A tyrosine on one of the target's strands stands out in this site, offering the binder's helix both a hydrogen bond partner and an aromatic surface. The target is a flavin reductase like domain-containing protein from Burkholderiaceae, and the binder is a 76-residue minibinder. All structures and binding effects here come from computation, not measurement.

Target sequence: MLETVSEADFKSAMKNLAAGVTLITSVADAQRGGMTATAVCSLSAAPAQLVICVNRQNSTHQMIVASRRFCVNVLSAQQSEVAQRFANHLVRAERFESGRWSTLKTGAPVLMDALVAFDCELGEAIESGTHSIFVGRVVDVHAVEQSAPLLYYRSGYAGISAHN

Starting binder: MRIYRANEDITFELKKLEDGRLKVYLKDSDGYVSSEELSPELSSEEDIIYIMTSMLNMYDLQFGAPEDTEIELIEE

Here is the predicted structure of the unmutated complex.
Amino acid sequence: MLETVSEADFKSAMKNLAAGVTLITSVADAQRGGMTATAVCSLSAAPAQLVICVNRQNSTHQMIVASRRFCVNVLSAQQSEVAQRFANHLVRAERFESGRWSTLKTGAPVLMDALVAFDCELGEAIESGTHSIFVGRVVDVHAVEQSAPLLYYRSGYAGISAHN
Amino acid sequence: MRIYRANEDITFELKKLEDGRLKVYLKDSDGYVSSEELSPELSSEEDIIYIMTSMLNMYDLQFGAPEDTEIELIEE
């Protein structure tokens, strides 16, 4: 079996894959949690499903496993501050003190002014190395009109610019 | 200039600018990646570690940094 590339080489190469920035949020035992993430993709339209990849050492991982519910909150270009807040585990207790938070069907926290939020029940879960792959069954959606997405590219936040 | 280490591949350099403000640089094996100027109100070691933690989490956003990463001063 061939060896995988080094961690450093892999991270360096992955910088070139632009991605939308999300908050993945959950609730377990009446406590809310979440994390900033880019490892999100669609899986199927029928049934409506998406995939997330979550580091097993992140506290949000255990919340998703315990509650079997999560929300993927796709961020707009104006929301880099909340993205930074949910990315820094040193300030976890303060994460929900600002922003307009509600719920849809599952009870997972929903950021109501996110570009779009996908409210999910956990389907299949697969552990692989340091991460789990979670399939989300999308049971509700909330979107705002007219917003540019927040992007992540080359270790920084980025936005879309119009081209003629 | 002070140097901090987060892991085998990632270091931070804290440099004083010409006007006396502090600036933190994140470095990986390929060189300088990002930098942040410290607000004048943020000068304690705790503030510096907070900023470096934010920069590390941003660097590793695609995978998520382990929540137990310790950033250590290695050179003054």
């Amino acid at each position: 079996m061939l060896e995988t590339v080094s961690e450093a080489d892999f991270k360096s190469a992955m910088k070139n894959l632009a991605a939308g920035v999300t908050l993945i949020t959950s609730v377990a035992d009446a406590q809310r949690g979440g994390m900033t993430a880019t490892a999100v993709c669609s899986l199927s339209a029928a049934p409506a499903q998406l995939v997330i990849c979550v580091n097993r050492q992140n506290s949000t991982h255990q919340m998703i496993v315990a509650s079997r519910r999560f929300c993927v909150n796709v961020l707009s270009a104006q929301q880099s501050e909340v993205a930074q807040r949910f990315a820094n585990h040193l300030v976890r207790a303060e994460r929900f003190e600002s922003g307009r938070w509600s719920t849809l069907k599952t009870g997972a926290p929903v950021l109501m002014d996110a570009l779009v939020a996908f409210d999910c029940e956990l389907g299949e879960a697969i552990e692989s190395g340091t991460h789990s792959i979670f399939v989300g069954r999308v049971v509700d959606v909330h979107a705002v009109e007219q917003s540019a997405p927040l992007l992540y590219y080359r270790s920084g936040y980025a936005g879309i610019s119009a081209h003629n | 200039m002070r140097i901090y280490r987060a892991n085998e591949d990632i270091t931070f350099e804290l440099k004083k600018l010409e006007d006396g403000r502090l600036k933190v640089y994140l470095k990986d094996s390929d060189g300088y990646v990002s930098s942040e100027e410290l607000s004048p109100e943020l000068s304690s070691e705790e503030d510096i570690i907070y900023i470096m933690t934010s920069m590390l989490n941003m660097y590793d956003l695609q995978f998520g940094a382990p929540e137990d990463t310790e950033i250590e001063l290695i050179e003054e």

## Mutant 1

N57M/E67N — predicted call: worse than the starting design, which remains the running best. In the binder's helix, M57 still rests against target A87 but cannot hydrogen bond to its backbone as asparagine does. In the following loop, neutral N67 gives up the salt bridge to target R92 and the bond to the S59 backbone. Either polar loss could be responsible.

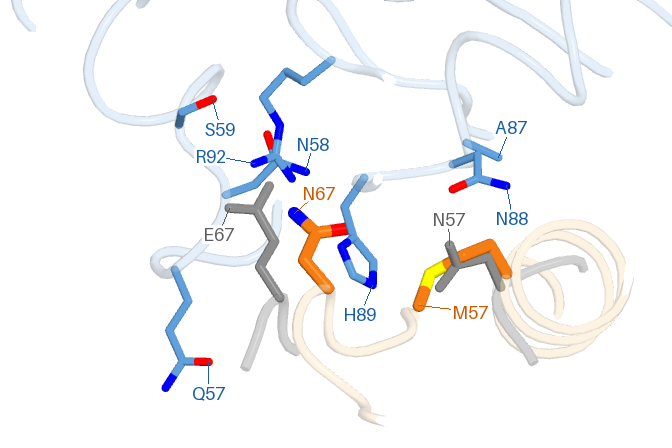
N57M/E67N near target S59, A87 and R92, with old side chains gray, new ones orange and target residues blue. Dashes in these pictures mark polar contacts in a single prediction; the text counts only contacts that most of the models share.

## Mutant 2

Following S54Y/N57Q, the target is predicted to be bound less well than by the running best. Both helix positions change hydrogen bond partners: binder 54 from target N88 to Q84, and binder 57 from the target's A87 backbone to H89. The new bonds apparently do not compensate for the old.

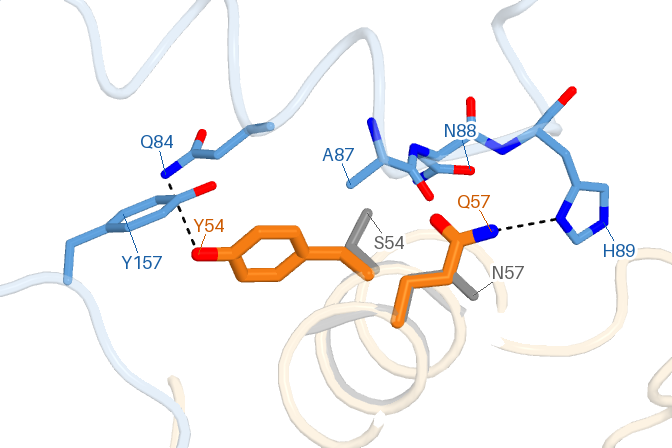
S54Y/N57Q beside target Q84, A87, N88 and H89.

## Mutant 3

The S29A/Y59F mutant is expected to engage the target about as strongly as the running best, and is not kept. Binder loop residue 29 is peripheral, while helix residue F59 leaves target K15 but retains its backbone bond to Y152. The links from binder D28 and D30 to target K15 and S12 also disappear, suggesting that they contribute little.

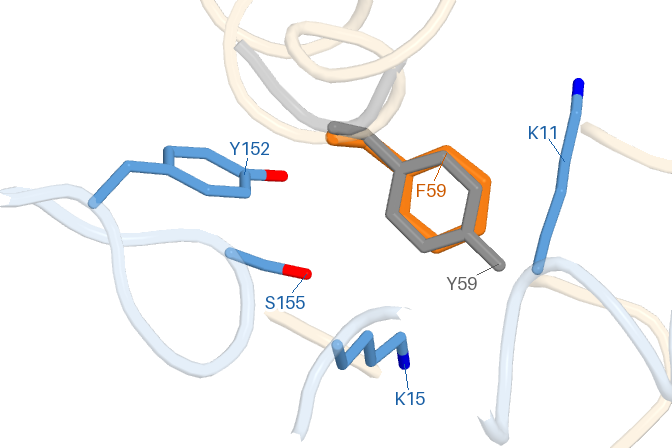
Y59F with target K11, K15, Y152 and S155.

## Mutant 4

Predicted affinity after D30S/A65G: improved, making this the running best. Both edits lie in binder loops. S30 drops the hydrogen bond to target S12, and G65 only grazes target N55, where alanine has no steady contact. Elsewhere, binder E67 settles against target R92 and the binder's T69 backbone bonds to target H89. Glycine's flexibility may help the loop fit, although neither edit is tested alone.

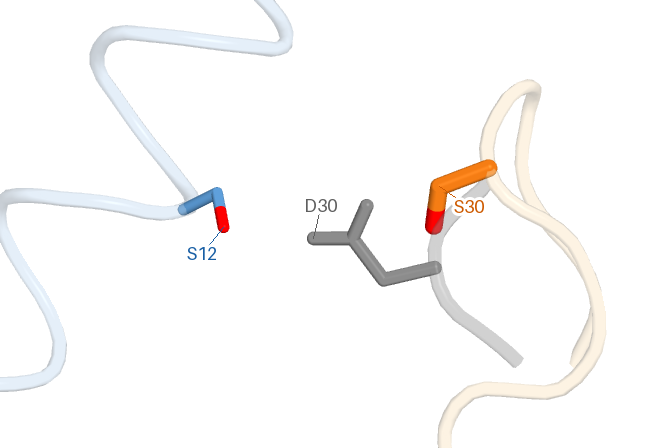
D30S opposite target S12.

## Mutant 5

M58E/D68N — predicted call: far worse. Binder M58, in the helix, lies against target Y152, G156 and Y157; glutamate keeps the backbone bond to Y152 but packs only against Y157. Binder loop residue 68 skims target H89 either way. Placing a charge among aromatic rings is the likelier cost.

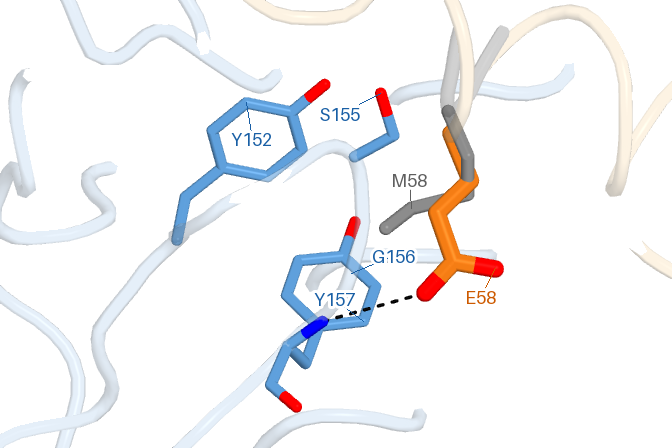
M58E among target Y152, G156 and Y157.

## Mutant 6

Following N57S/F63T, the target is expected to be bound about as well as by the running best, which stays. In the binder's helix, S57 preserves the bond to the target's A87 backbone. Binder T63 loses target M14 but still meets F10 and K11, so an aromatic ring seems dispensable here.

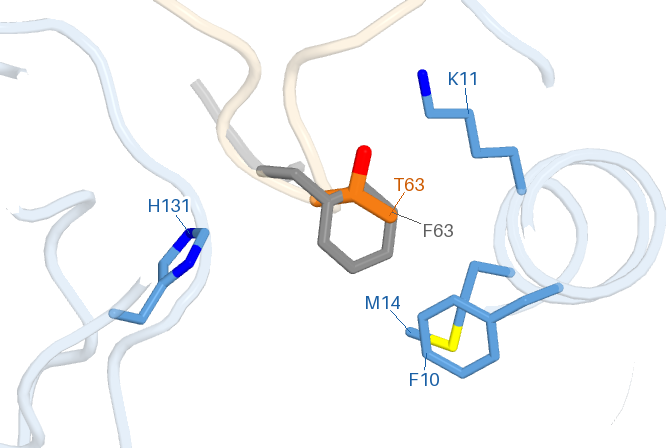
F63T facing target F10, K11, M14 and H131.

## Mutant 7

The Y50F/F63M mutant is modelled as engaging the target about as strongly as the running best, and neither helix edit is carried forward. Binder F50 keeps target N88 and L90 and adds V91, suggesting that the ring matters more than the hydroxyl. Binder M63, like threonine, holds target F10 and K11 without reaching M14.

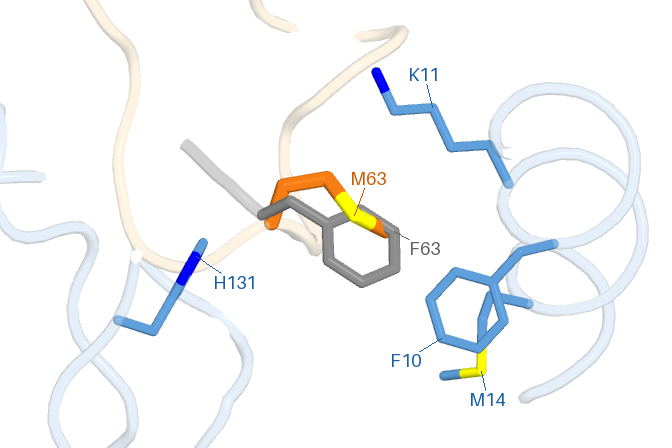
F63M beside target F10, K11, M14 and H131.

## Mutant 8

Computed affinity after I49Y/E67N: greatly reduced. Binder helix residue 49 only brushes target L90 before and after. In the loop, N67 forfeits glutamate's hydrogen bonds to target N58 and S59 and its salt bridge to R92, and the loop's backbone bonds to H89 go too. Loss of this polar network probably dominates.

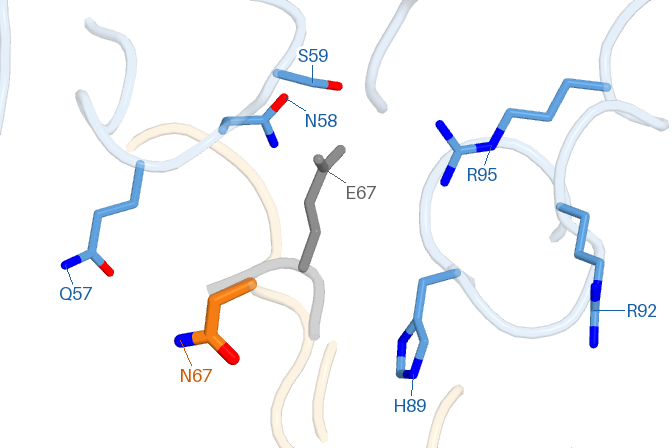
E67N near target N58, S59, H89 and R92.

## Mutant 9

S54L/Y59L — predicted call: worse. In the binder's helix, L54 trades serine's hydrogen bond to target N88 for packing against Q84 and N88, amides that may suit leucine poorly. Binder L59 loses tyrosine's contact with target K11 and scarcely reaches Y152 and S155, so either edit may contribute.

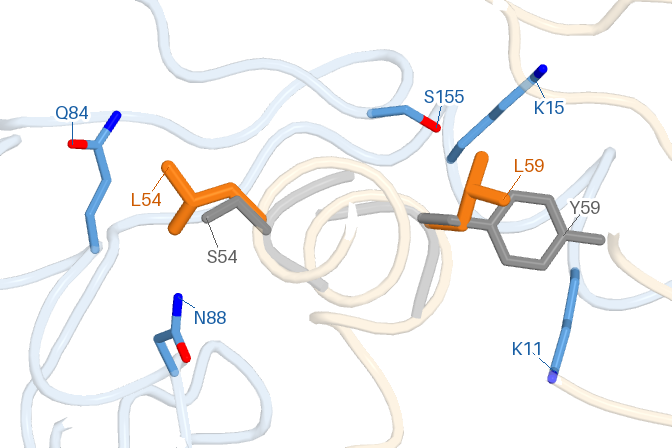
S54L/Y59L with target K11, Q84, N88 and S155.

## Mutant 10

Following Y50E/T69D, the target is predicted to be bound far less well than by the running best. Binder helix residue E50 still meets target L90 but leaves N88, and loop residue D69 loses the backbone bond to target H89. A carboxylate is plausibly a poor substitute for a ring beside leucine, though the loop edit may share the cost.

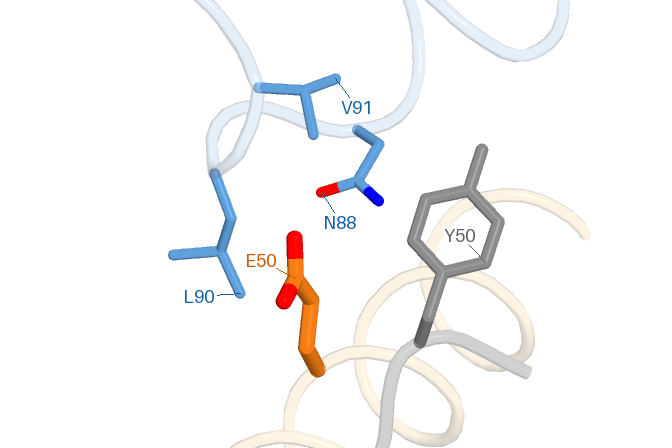
Y50E against target N88, L90 and V91.

## Mutant 11

The L61V/G65F mutant is expected to engage the target much less strongly than the running best. The shorter V61 in the binder's helix retains target T36 and Y152 but loses T38. Binder F65 finds no lasting partner, and neighboring G64 loses its backbone bond to target N55. Bulk in place of glycine may distort the loop.

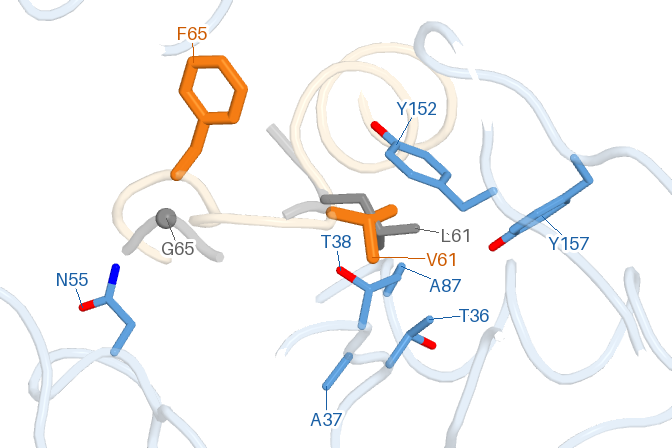
L61V/G65F around target T36, T38, N55 and Y152.

## Mutant 12

Predicted affinity after D60Q/L61N: improved, and both helix edits join the running best. The binder shifts on the target. Its residue 60 exchanges a salt bridge with target K11 for a backbone bond to N55. Where leucine packs against target T36, T38 and Y152, binder N61 meets M35 and hydrogen bonds to the T36 backbone, to N58 and, through its own backbone, to H131. A small amide appears to satisfy polar groups that leucine cannot, but the two edits and the shift cannot be separated.

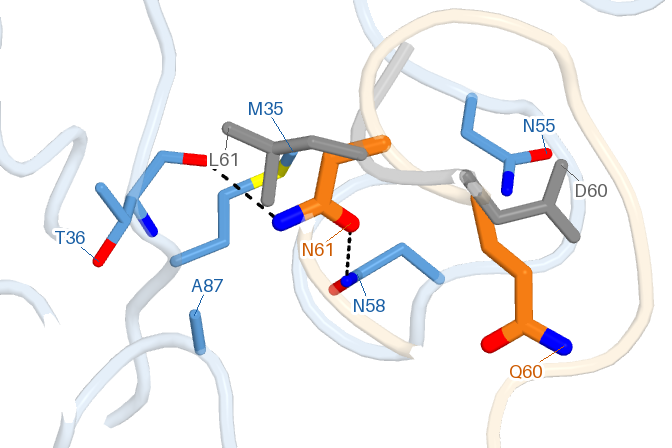
D60Q/L61N near target M35, T36, N55 and N58, with the old binder laid onto the new pose.

## Mutant 13

E67P/D68R — predicted call: far worse. In the shifted pose, both acidic binder loop residues pair with target R92, and E67 also pairs with R95. Proline abandons these bridges and the bonds to target S59 and H89, resting on Q57 instead. Binder R68 brings a positive charge close to target R92, probably turning attraction into repulsion.

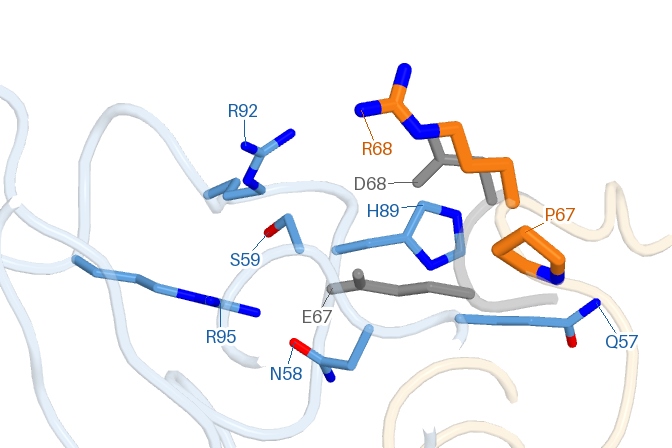
E67P/D68R beside target Q57, H89, R92 and R95.

## Mutant 14

Following D47S/N57E, the target is predicted to be bound better, and this mutant becomes the running best. Binder helix residue 47 has no steady contact in either form. E57 keeps asparagine's contacts with target A87 and the H89 backbone, adding bonds to the N88 backbone and H89 side chain and a salt bridge to R95. Its reach and charge are the likely benefit, although binder Y32 also gains packing against target K11, S12 and K15.

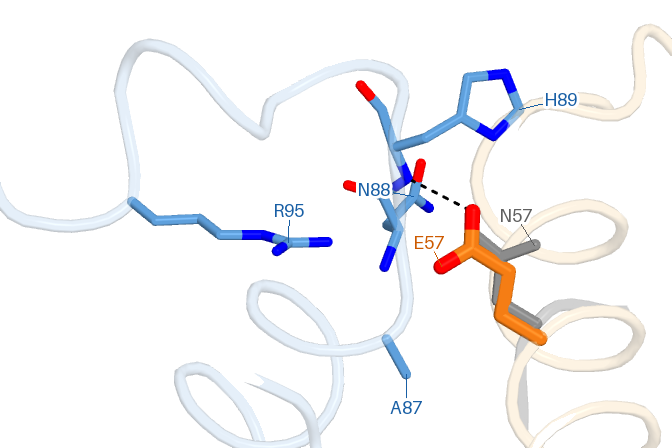
N57E with target A87, N88, H89 and R95.

## Mutant 15

The S54D/M58L mutant is modelled as engaging the target far less strongly than the running best. In the binder's helix, D54 loses serine's hydrogen bonds to target N88 and the Q84 backbone. Binder L58 keeps target T36 and Y152 while swapping A87 for Y157, and binder Y32 loses its new packing. The missing serine bonds are a plausible cause, but leucine's branching may also matter.

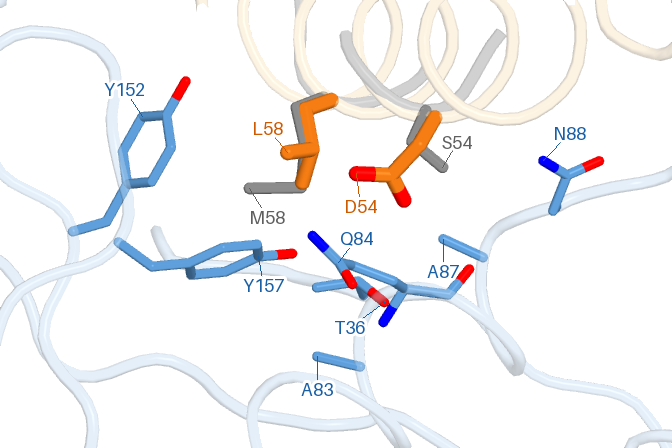
S54D/M58L among target Q84, A87, N88, Y152 and Y157.

## Mutant 16

Expected affinity after Q60L/E67K: reduced. Binder helix residue L60 preserves the backbone bond to target N55. In the loop, K67 loses hold of target N58, S59 and R92 and merely grazes Q57. Charge reversal beside an arginine is the more likely explanation.

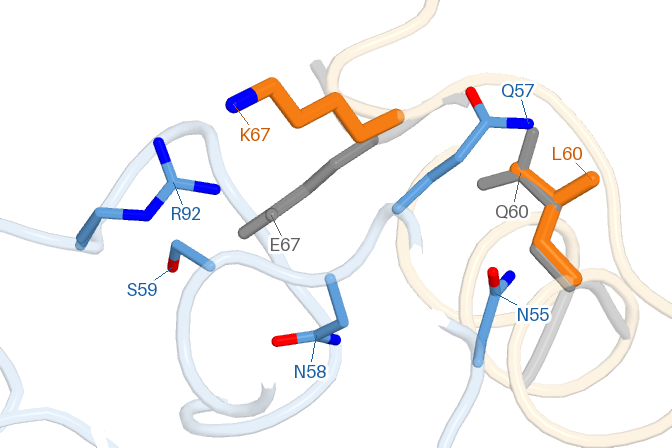
Q60L/E67K near target N55, Q57, S59 and R92.

## Mutant 17

S54T/G64E — predicted call: far worse. In the running best, binder helix residue S54 bonds to target Q84 and N88, while loop residue G64 lightly touches target N55, T130 and H131. The mutant cannot be placed reliably, so its contacts offer no explanation. Crowding where glutamate replaces glycine is only a possibility.

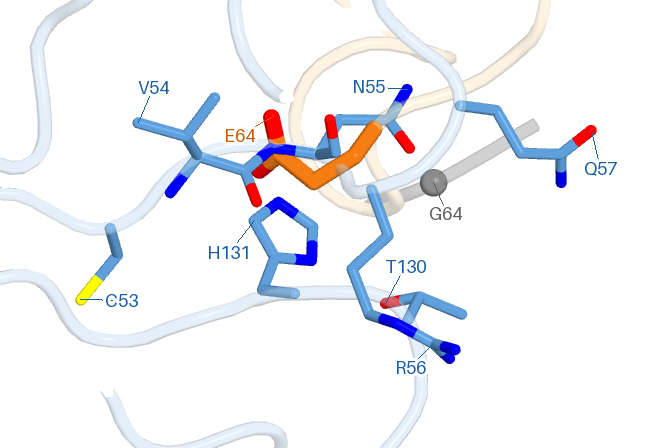
G64E near target N55, T130 and H131, with the mutant laid onto the earlier design's pose.

## Mutant 18

Following Q60D/G65A, the target is expected to be bound much less well than by the running best. Both edits restore starting residues, one in the binder's helix and one in its loop, and both positions lose their backbone bonds to target N55. These residues may therefore matter through how they position the main chain.

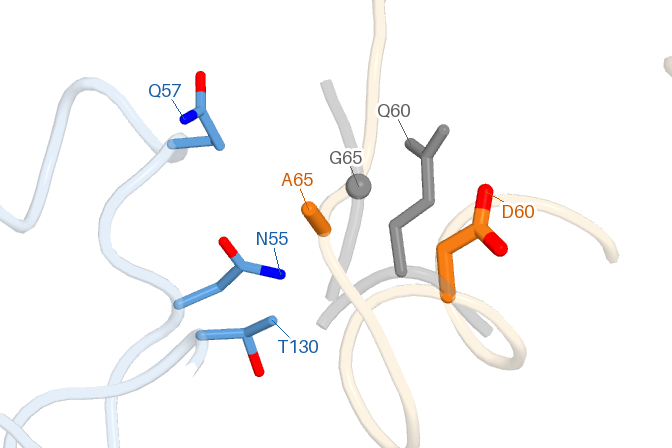
Q60D/G65A beside target N55, Q57 and T130.

## Mutant 19

The M58R/F63Y mutant is predicted to engage the target less strongly than the running best. In the binder's helix, R58 leaves target T36 and A87 and lies against Y152 and Y157, while Y63 loses target M14. Mutants 6 and 7 lose M14 without evident cost, which points toward the charged arginine, though tyrosine's added hydroxyl cannot be excluded.

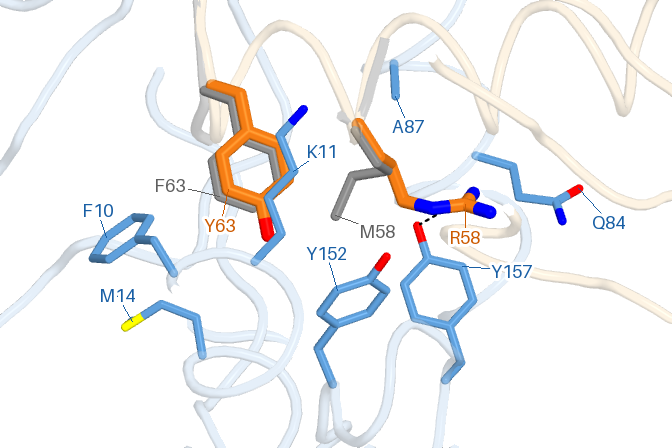
M58R/F63Y with target F10, M14, A87, Y152 and Y157.

## The resulting design

Mutant 14 is the best overall, carrying D30S/D47S/N57E/D60Q/L61N/A65G. It is predicted to bind far better than the starting design, and its interface is modelled with confidence.

Final binder: MRIYRANEDITFELKKLEDGRLKVYLKDSSGYVSSEELSPELSSEESIIYIMTSMLEMYQNQFGGPEDTEIELIEE

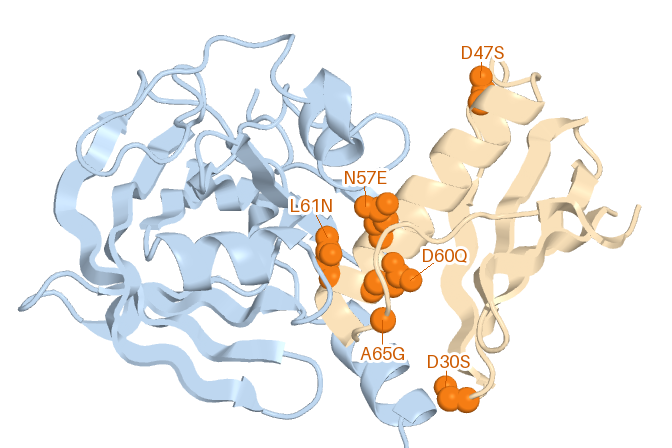
The whole final complex, with the target pale blue, the binder pale orange and side chains that differ from the start as orange spheres.

## What the target favors

The predictions favor a helix and following loop that present acidic side chains to the target's arginines: binder E57 to target R95, and binder E67 and D68 to target R92. They also favor compact hydrogen bonding residues, with binder S54 facing target Q84 and N88, and binder N61, alongside Q60, facing target T36 and N58. Glycine at binder 65 appears to let the backbone reach target N55.

For packing, the preferred residues are an aromatic at binder 50, against target N88 and V91, and methionine at binder 58, against target T36, A87 and Y152. Binder 63 is more permissive, with phenylalanine, methionine and threonine faring alike in the earlier pose.

Because edits come in pairs, each single-position preference is an inference. With that limit, the predictions argue against removing the acid at binder 67, placing a positive charge near target R92, introducing charge at binder 58 or an acid at 50, and enlarging binder S54, G64 or G65.